Binder side chains at the surface of archaeal TusA

The target was TusA, a small sulfurtransferase from Archaea, and the binder was a helical miniprotein of 77 residues.

Target sequence: MEHINLIGKVCPFVLFYTKKKLETVPSGEKLEVIIDDPTGKETISGWCRTHHHEVLEISESEGRIKVIIKKH

Starting binder sequence: SNEARRAERILKRLYPHILRSVRRVIREWAAAGVRLDERALVEGAIEELARTFRRAPVPEEEQEDFVETVVDMVAMQ

The predicted pose of the binder on its target:
């Protein structure tokens, strides 16, 4: 499973770097995104919905948010 | 300010790409049954890009992809 750490980034940069990393992920594979921007999970989820990527998990712990995306 | 003038210059150069990106998004949402307003999207994208480019450098080779991201984001709003 590929991963990207975006702690310290805010949107639009959170979404920008998530999209760029997803370009390198093979279809059907997963990407773990770590963020601390509170609005970032909704932005990533909304974009994934309109681009048919599946959000498999969103979990939060100690000010960090983990989003697991399955690349369409 | 120098930052504002630089941001304005970048936006003028990117305007054709902004318009193409907005029209792409309008087509995507239309295919999903949702009609979006071109003028509103262009205005929203320019506002967000101007705010960003005044505050943070985006390498020139990434600016068109960054525009795509901002337009995607504004369309969801």
């Amino acid at each position: 499973m590929e991963h990207i750490n975006l702690i310290g980034k805010v949107c639009p940069f959170v979404l920008f770097y998530t999209k760029k990393k997803l370009e390198t992920v093979p279809s059907g594979e997963k990407l773990e995104v770590i963020i601390d921007d509170p609005t970032g999970k909704e932005t990533i989820s909304g974009w994934c919905r309109t681009h048919h990527h599946e959000v498999l998990e969103i979990s939060e712990s100690e000010g960090r948010i983990k989003v697991i995306i399955k690349k369409h | 300010s120098n930052e504002a003038r630089r941001a304005e210059r970048i936006l003028k150069r990117l305007y054709p790409h902004i318009l193409r990106s907005v029209r792409r998004v309008i087509r995507e949402w239309a295919a999903a049954g949702v009609r979006l307003d071109e003028r509103a999207l262009v205005e929203g994208a320019i506002e967000e890009l101007a705010r960003t480019f005044r505050r943070a450098p985006v390498p020139e080779e990434e600016q068109e992809d960054f525009v795509e991201t901002v337009v995607d984001m504004v369309a969801m709003q």

All structures and changes in binding described here were computed from models of the interface, and none was measured.

The site on TusA was mostly helical. Next to loop residues V10 and C11, the target's P12, F13, L15 and F16 formed a nonpolar patch, bordered by the positive charges of K19 and K20. A second helical stretch of the target supplied T43, G46, W47, T50 and H51. The starting binder met this surface mainly through helix 3, with further contacts from helix 2, the loop after it and W29 in helix 1. Each trial was compared with the working design, meaning the best variant up to that point.

Trial 1 made the edit E43R in binder helix 2, and the predicted interface became stronger. Neither the glutamate nor the arginine kept a steady contact with the target, although the binder's M76 gained packing against target T43. These contacts did not clearly explain why reversing the charge helped. E43R entered the working design.

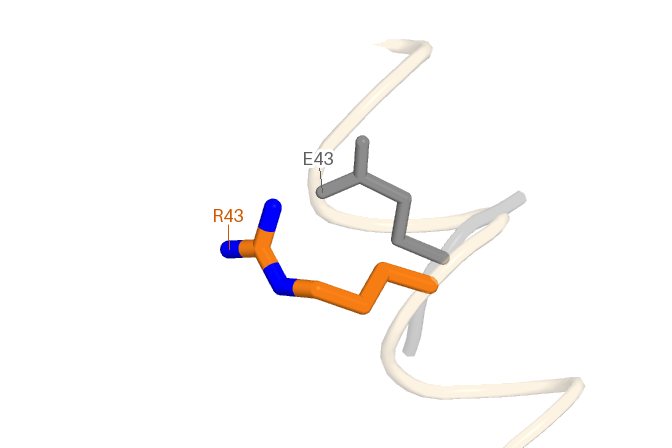
Binder edit E43R, with the old side chain gray and the new one orange; target residues, blue in close-ups, are too distant to be drawn here. Only one of the repeated predictions is pictured each time, with dashes for its possible hydrogen bonds; the text goes by what most predictions agree on, which may be fewer bonds.

Trial 2 combined R35K in a binder loop with E68D in helix 3, and the prediction was a wash. Position 35 had no stable target contact with either side chain, and position 68 only grazed target K19 before and after. Both edits conserved charge at positions with little part in the interface, which probably explained the indifference. Neither was kept.

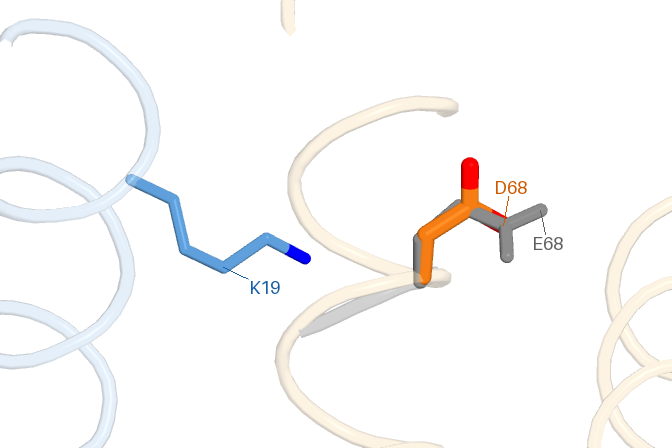
Binder edit E68D beside target K19.

Trial 3 introduced F66W in helix 3, and the design ended up binding far worse in the model. Like phenylalanine, tryptophan lay against target P12, F13 and F16. Around it, however, binder E48 lost its contact with target P12, and binder T52 and V58 lost theirs with target F13. The larger ring may have held these neighbors away from the patch, so a residue that kept all its own partners could still spoil the fit. F66 stayed.

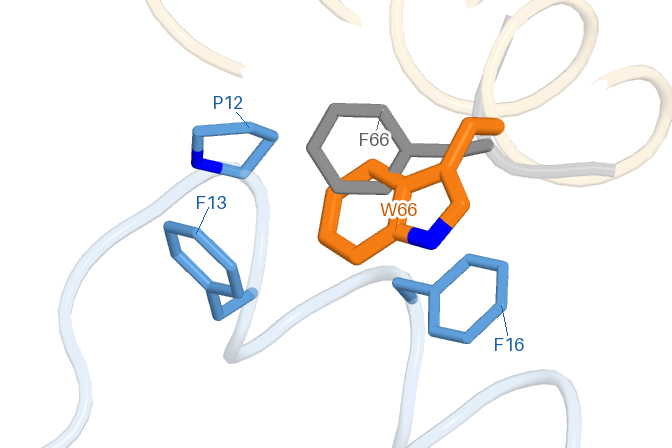
Binder edit F66W with target P12, F13 and F16.

Trial 4 made I10V and E28R, both in helix 1, and predicted affinity was preserved. Binder position 10 had no lasting target contact in either form. The arginine at 28 reached target H51, where the glutamate had had no steady partner, but the added contact came with no evident benefit for the pair. The working design was unchanged.

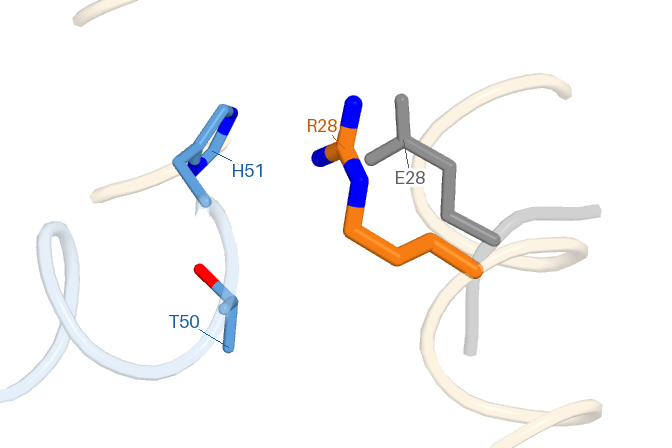
Binder edit E28R with target T50 and H51.

Trial 5 paired D65I with F66Y in helix 3, which was highly detrimental to predicted binding. Binder D65 had formed a salt bridge with target K20, while F66 had covered target P12, F13 and F16. The variant could not be placed reliably on the target, so its contacts were unknown. Removing the charge or bringing a hydroxyl into a nonpolar patch could each have been costly, and the trial did not separate them. Both edits were dropped.

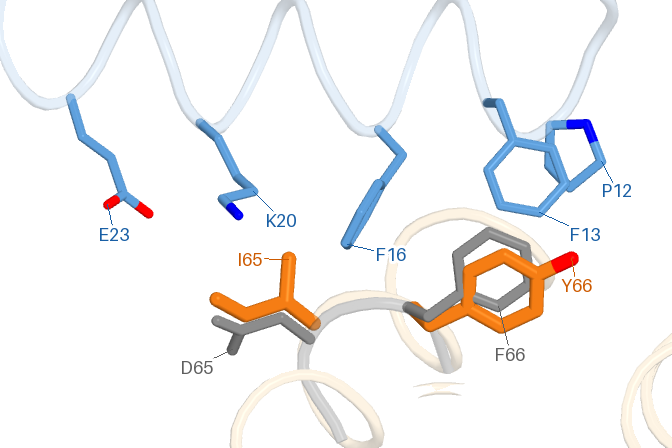
Binder edits F66Y and D65I with target P12, F13, F16, K20 and E23.

Trial 6 tested E68D with T69F in helix 3, giving a binder expected to be much looser than the working design. Binder T69 had nestled against target L15, F16 and K19 and hydrogen bonded to the lysine. Phenylalanine, which cannot make that bond, contacted target P12, L15 and F16, while D68 had no steady partner. The binder shifted: its E62 moved from target F16 to Y17, and its E48 and V70 left target P12. The bulky ring was the likelier cause, since E68D had been tolerated in trial 2. The pair was set aside.

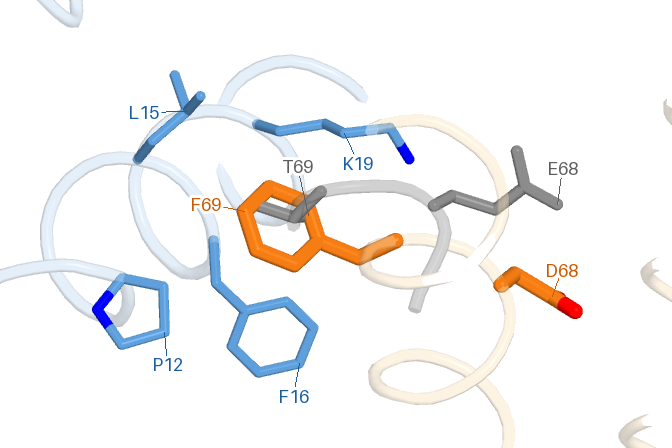
Binder edits T69F and E68D with target P12, L15, F16 and K19.

Trial 7 made A50G in helix 2 and M76Y in helix 3, and the modelled interface became much weaker. Binder position 50 had no regular target contact before or after. M76 had rested on target T43, G46 and W47; tyrosine gave up T43 but added hydrogen bonds to target T50 and the backbone of G46. Glycine may have destabilized its helix, or the rigid ring may have fitted less well than flexible methionine. Neither edit was carried forward.

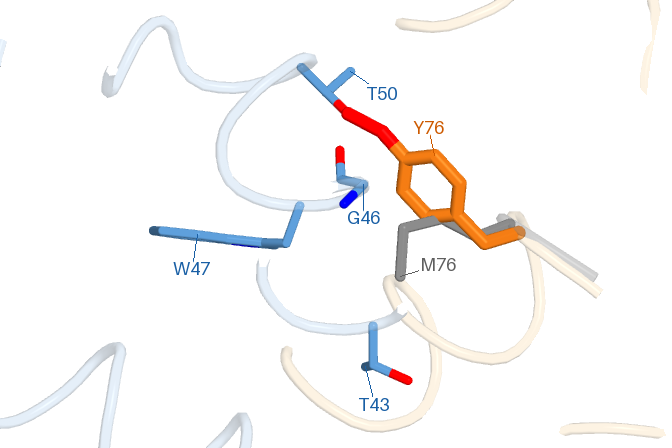
Binder edit M76Y with target T43, G46, W47 and T50.

Trial 8 introduced T52S in helix 2, a predicted improvement. Threonine had touched target F13, whereas serine, smaller by a methyl group, touched both P12 and F13. Binder R55 also gained a contact with target V10, although binder D65 lost its salt bridge to target K20. The smaller side chain plausibly let helix 2 settle closer to the patch. T52S joined E43R in the working design.

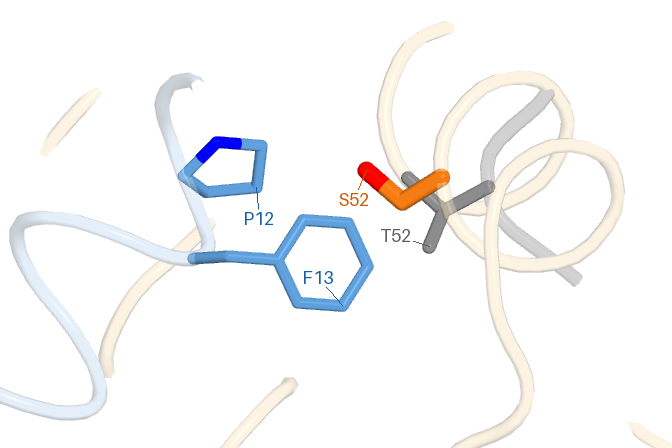
Binder edit T52S with target P12 and F13.

Trial 9 combined E68D and D72E in helix 3, and the design ended up binding better in the model. Position 68 still only brushed target K19. Glutamate at 72 kept the aspartate's salt bridge to target K19 and hydrogen bond to target W47, but no longer packed against that tryptophan. Its extra methylene may have allowed better geometry for the polar bonds, though D72E was not tested alone. Both edits entered the working design.

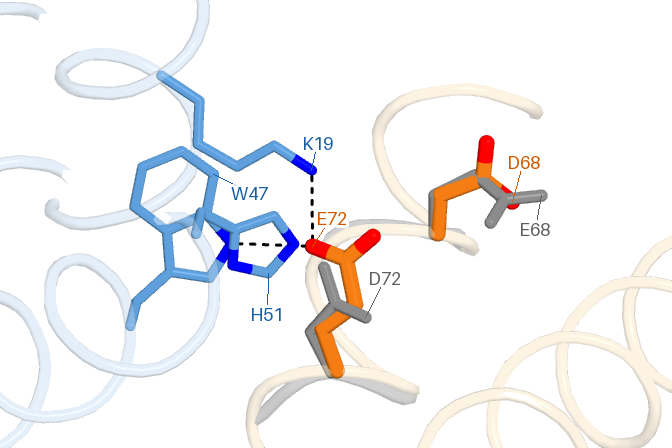
Binder edits D72E and E68D with target K19, W47 and H51.

Trial 10 made R55E in helix 2 and E72I in helix 3, and predicted affinity fell sharply. Glutamate at 55 scarcely reached target V10, where arginine had packed. Isoleucine at 72 could form neither the salt bridge to target K19 nor the hydrogen bond to W47, and merely skimmed W47 and H51. Binder T69 also lost its hydrogen bond to target K19, and binder W29 left target T50. The broken polar network was a plausible cause, with the share due to R55E unresolved. Neither edit was kept.

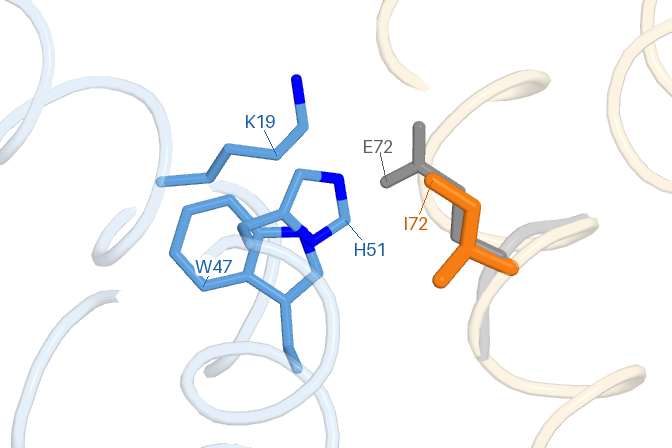
Binder edit E72I with target K19, W47 and H51.

Trial 11 paired T69V with E72S in helix 3, which was strongly detrimental to computed binding. Valine has nearly the shape of threonine and kept the packing against target L15, F16 and K19, but it lacked the hydroxyl that bonded to K19. Serine, short and uncharged, lost the glutamate's bonds to target K19 and W47. Binder W29 again left target T50. The lysine had lost both polar partners, suggesting that packing alone was not enough here. The working design stood.

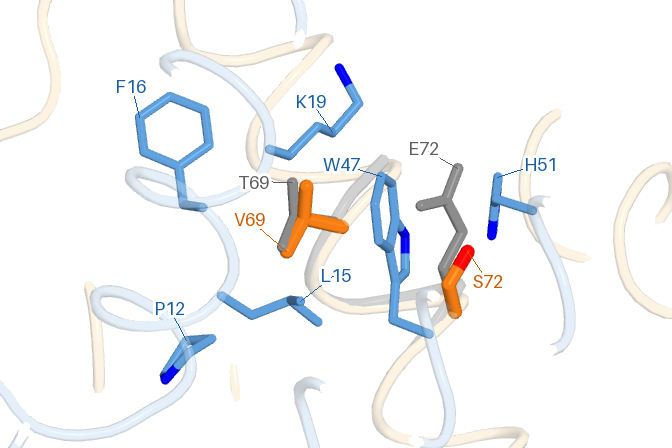
Binder edits T69V and E72S with target P12, L15, F16, K19, W47 and H51.

Trial 12 tested F66H with D68T in helix 3, giving a binder predicted to be far looser than the working design. No dependable binding position emerged, so new contacts could not be assessed. Binder D68 had hardly touched target K19, while F66 had sat against target P12, F13 and F16. A smaller, more polar histidine may have suited that patch poorly, though the edits were not separated. Both were discarded.

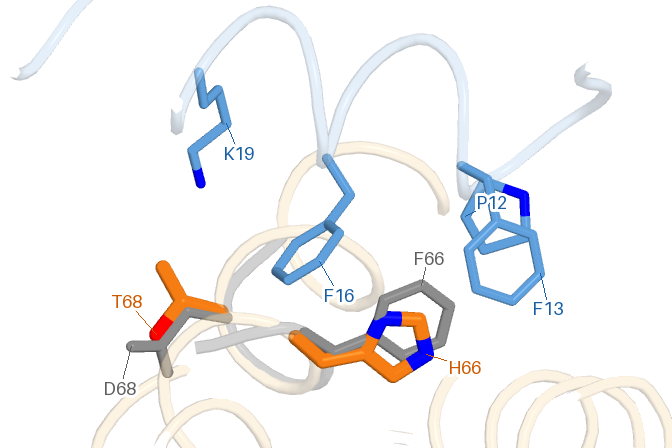
Binder edits F66H and D68T with target P12, F13, F16 and K19.

Trial 13 introduced T69E in helix 3, and the predicted interface became far weaker. Glutamate might have seemed a natural partner for target K19, but the threonine it replaced had also lain against target L15 and F16. The model gave no trustworthy arrangement of the complex. Burying a longer, charged side chain beside those nonpolar residues probably cost more than a salt bridge could repay. T69 stayed.

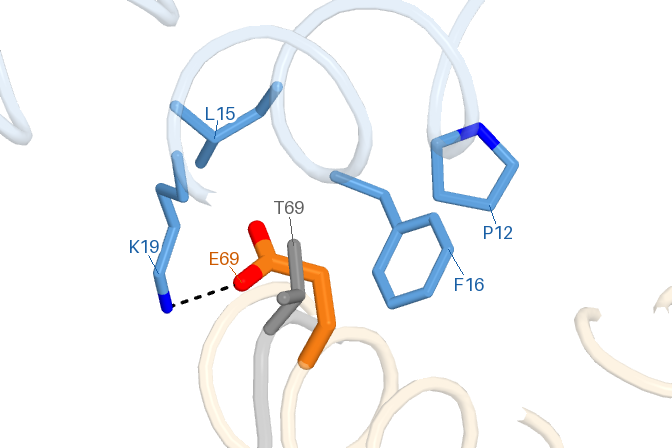
Binder edit T69E with target P12, L15, F16 and K19.

Trial 14 made D65E in helix 3, and the computed result was a wash. The aspartate by now only grazed target F16. The longer glutamate packed against F16 and formed a salt bridge with target K20, but it also approached the negative charge of target E23. Attraction and repulsion may have roughly cancelled. The working design kept D65.

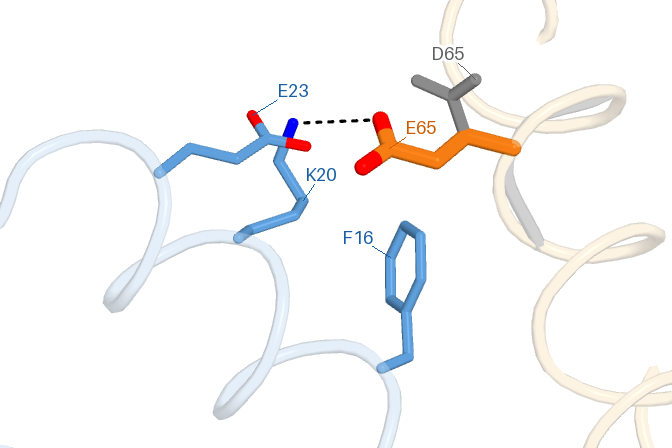
Binder edit D65E with target F16, K20 and E23.

Trial 15 introduced S52R in helix 2, and the design ended up with much worse predicted binding. Arginine kept serine's contact with target P12, lost F13 and hydrogen bonded to the backbone of target C11, which binder M73 now touched too. Meanwhile binder W29, E48 and R55 lost their contacts with target T50, P12 and V10, respectively. The long side chain seemed to disturb the close fit that serine allowed, and it was not kept.

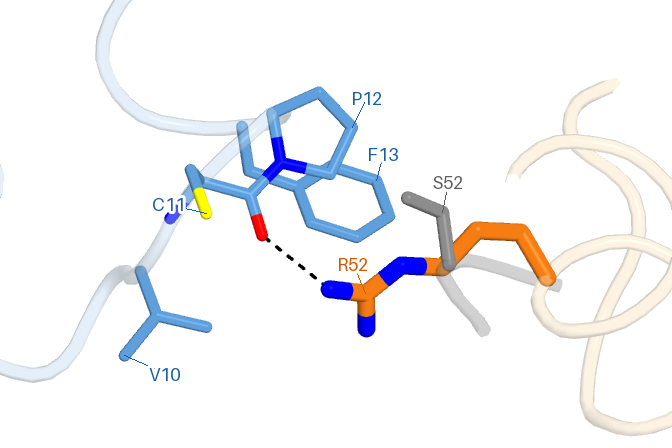
Binder edit S52R with target V10, C11, P12 and F13.

Trial 16 combined R55G in helix 2 with T69I in helix 3, and predicted affinity fell. Glycine gave up the arginine's contact with target V10. Isoleucine kept threonine's packing partners and added target W47, but lost the hydrogen bond to target K19. Binder E72 lost its salt bridge to that lysine and gained a hydrogen bond to target H51, while binder W29 and S52 left target T50 and P12, respectively. Either edit could have contributed, and neither was retained.

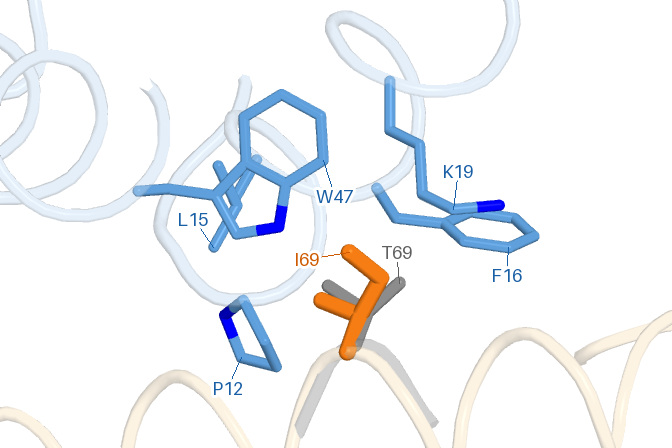
Binder edit T69I with target P12, L15, F16, K19 and W47.

Trial 17 paired S52I in helix 2 with M76Y in helix 3, which was very detrimental to modelled binding. Isoleucine still touched target P12 and F13, but binder E48, R55 and A56 lost their contacts with target P12, V10 and F13, respectively, again suggesting crowding at 52. Tyrosine left methionine's place against target G46 and W47 to pack and hydrogen bond with target T50, and binder M73 gained target C11. The harm could have come from either position, and both edits were dropped.

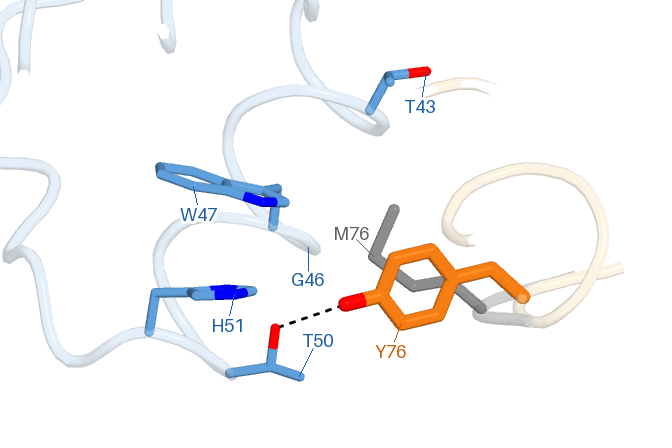
Binder edit M76Y with target T43, G46, W47, T50 and H51.

Trial 18 tested T69L in helix 3, giving a binder expected to be far looser than the working design. Leucine kept the contacts with target L15 and F16 but lost both the packing and the hydrogen bond with K19. Binder E72 traded its bonds to target K19 and W47 for one to H51, and binder W29 left target T50. Threonine's compact shape and hydroxyl thus appeared to support the neighboring polar contacts as well as its own. T69 remained.

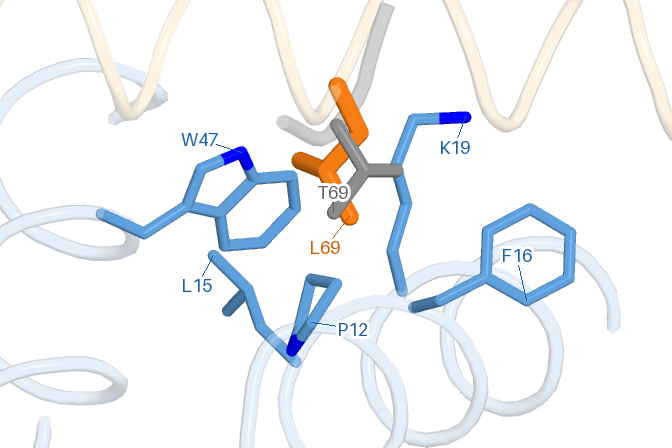
Binder edit T69L with target P12, L15, F16, K19 and W47.

The best design overall was the one reached in trial 9, carrying E43R, T52S, E68D and D72E. It was predicted to bind far better than the starting design, and its interface was modelled with confidence.

Final binder sequence: SNEARRAERILKRLYPHILRSVRRVIREWAAAGVRLDERALVRGAIEELARSFRRAPVPEEEQEDFVDTVVEMVAMQ

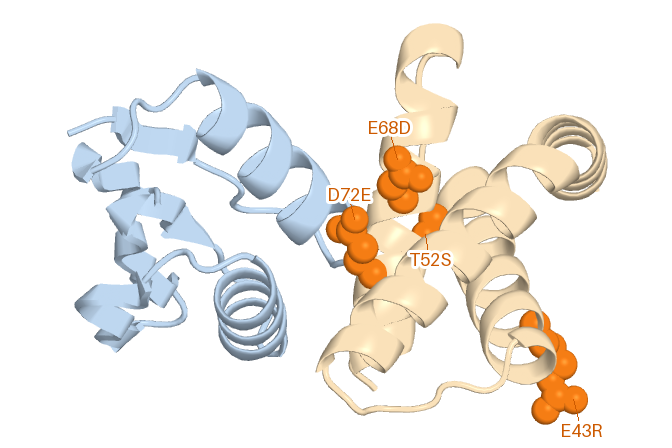
The whole final complex, with the target pale blue, the binder pale orange and the side chains that differ from the start as orange spheres.

Taken together, the predictions favored a binder whose helix 3 covered the target's nonpolar patch while giving target K19 polar partners. That meant phenylalanine at binder position 66 against target P12, F13 and F16, threonine at 69 to combine packing with a hydrogen bond to target K19, and an acidic residue at 72, glutamate in the best design, to link target K19 and W47. Binder V70, M73 and M76 extended the nonpolar surface, though none was varied alone. In helix 2, the predictions favored a small serine at 52 and, for unclear reasons, arginine at 43, with the arginine at 55 resting on target V10.

The changes to avoid, on these predictions, were bulk at binder position 52, a larger or more polar ring at 66, replacement of the threonine at 69, loss of the acid at 72 and tyrosine at 76, bearing in mind that several were seen only in paired edits. Conservative changes at 65 and 68 were tolerated. Across the series, preserving the fit of neighboring residues appeared to matter more than adding one hydrogen bond or salt bridge.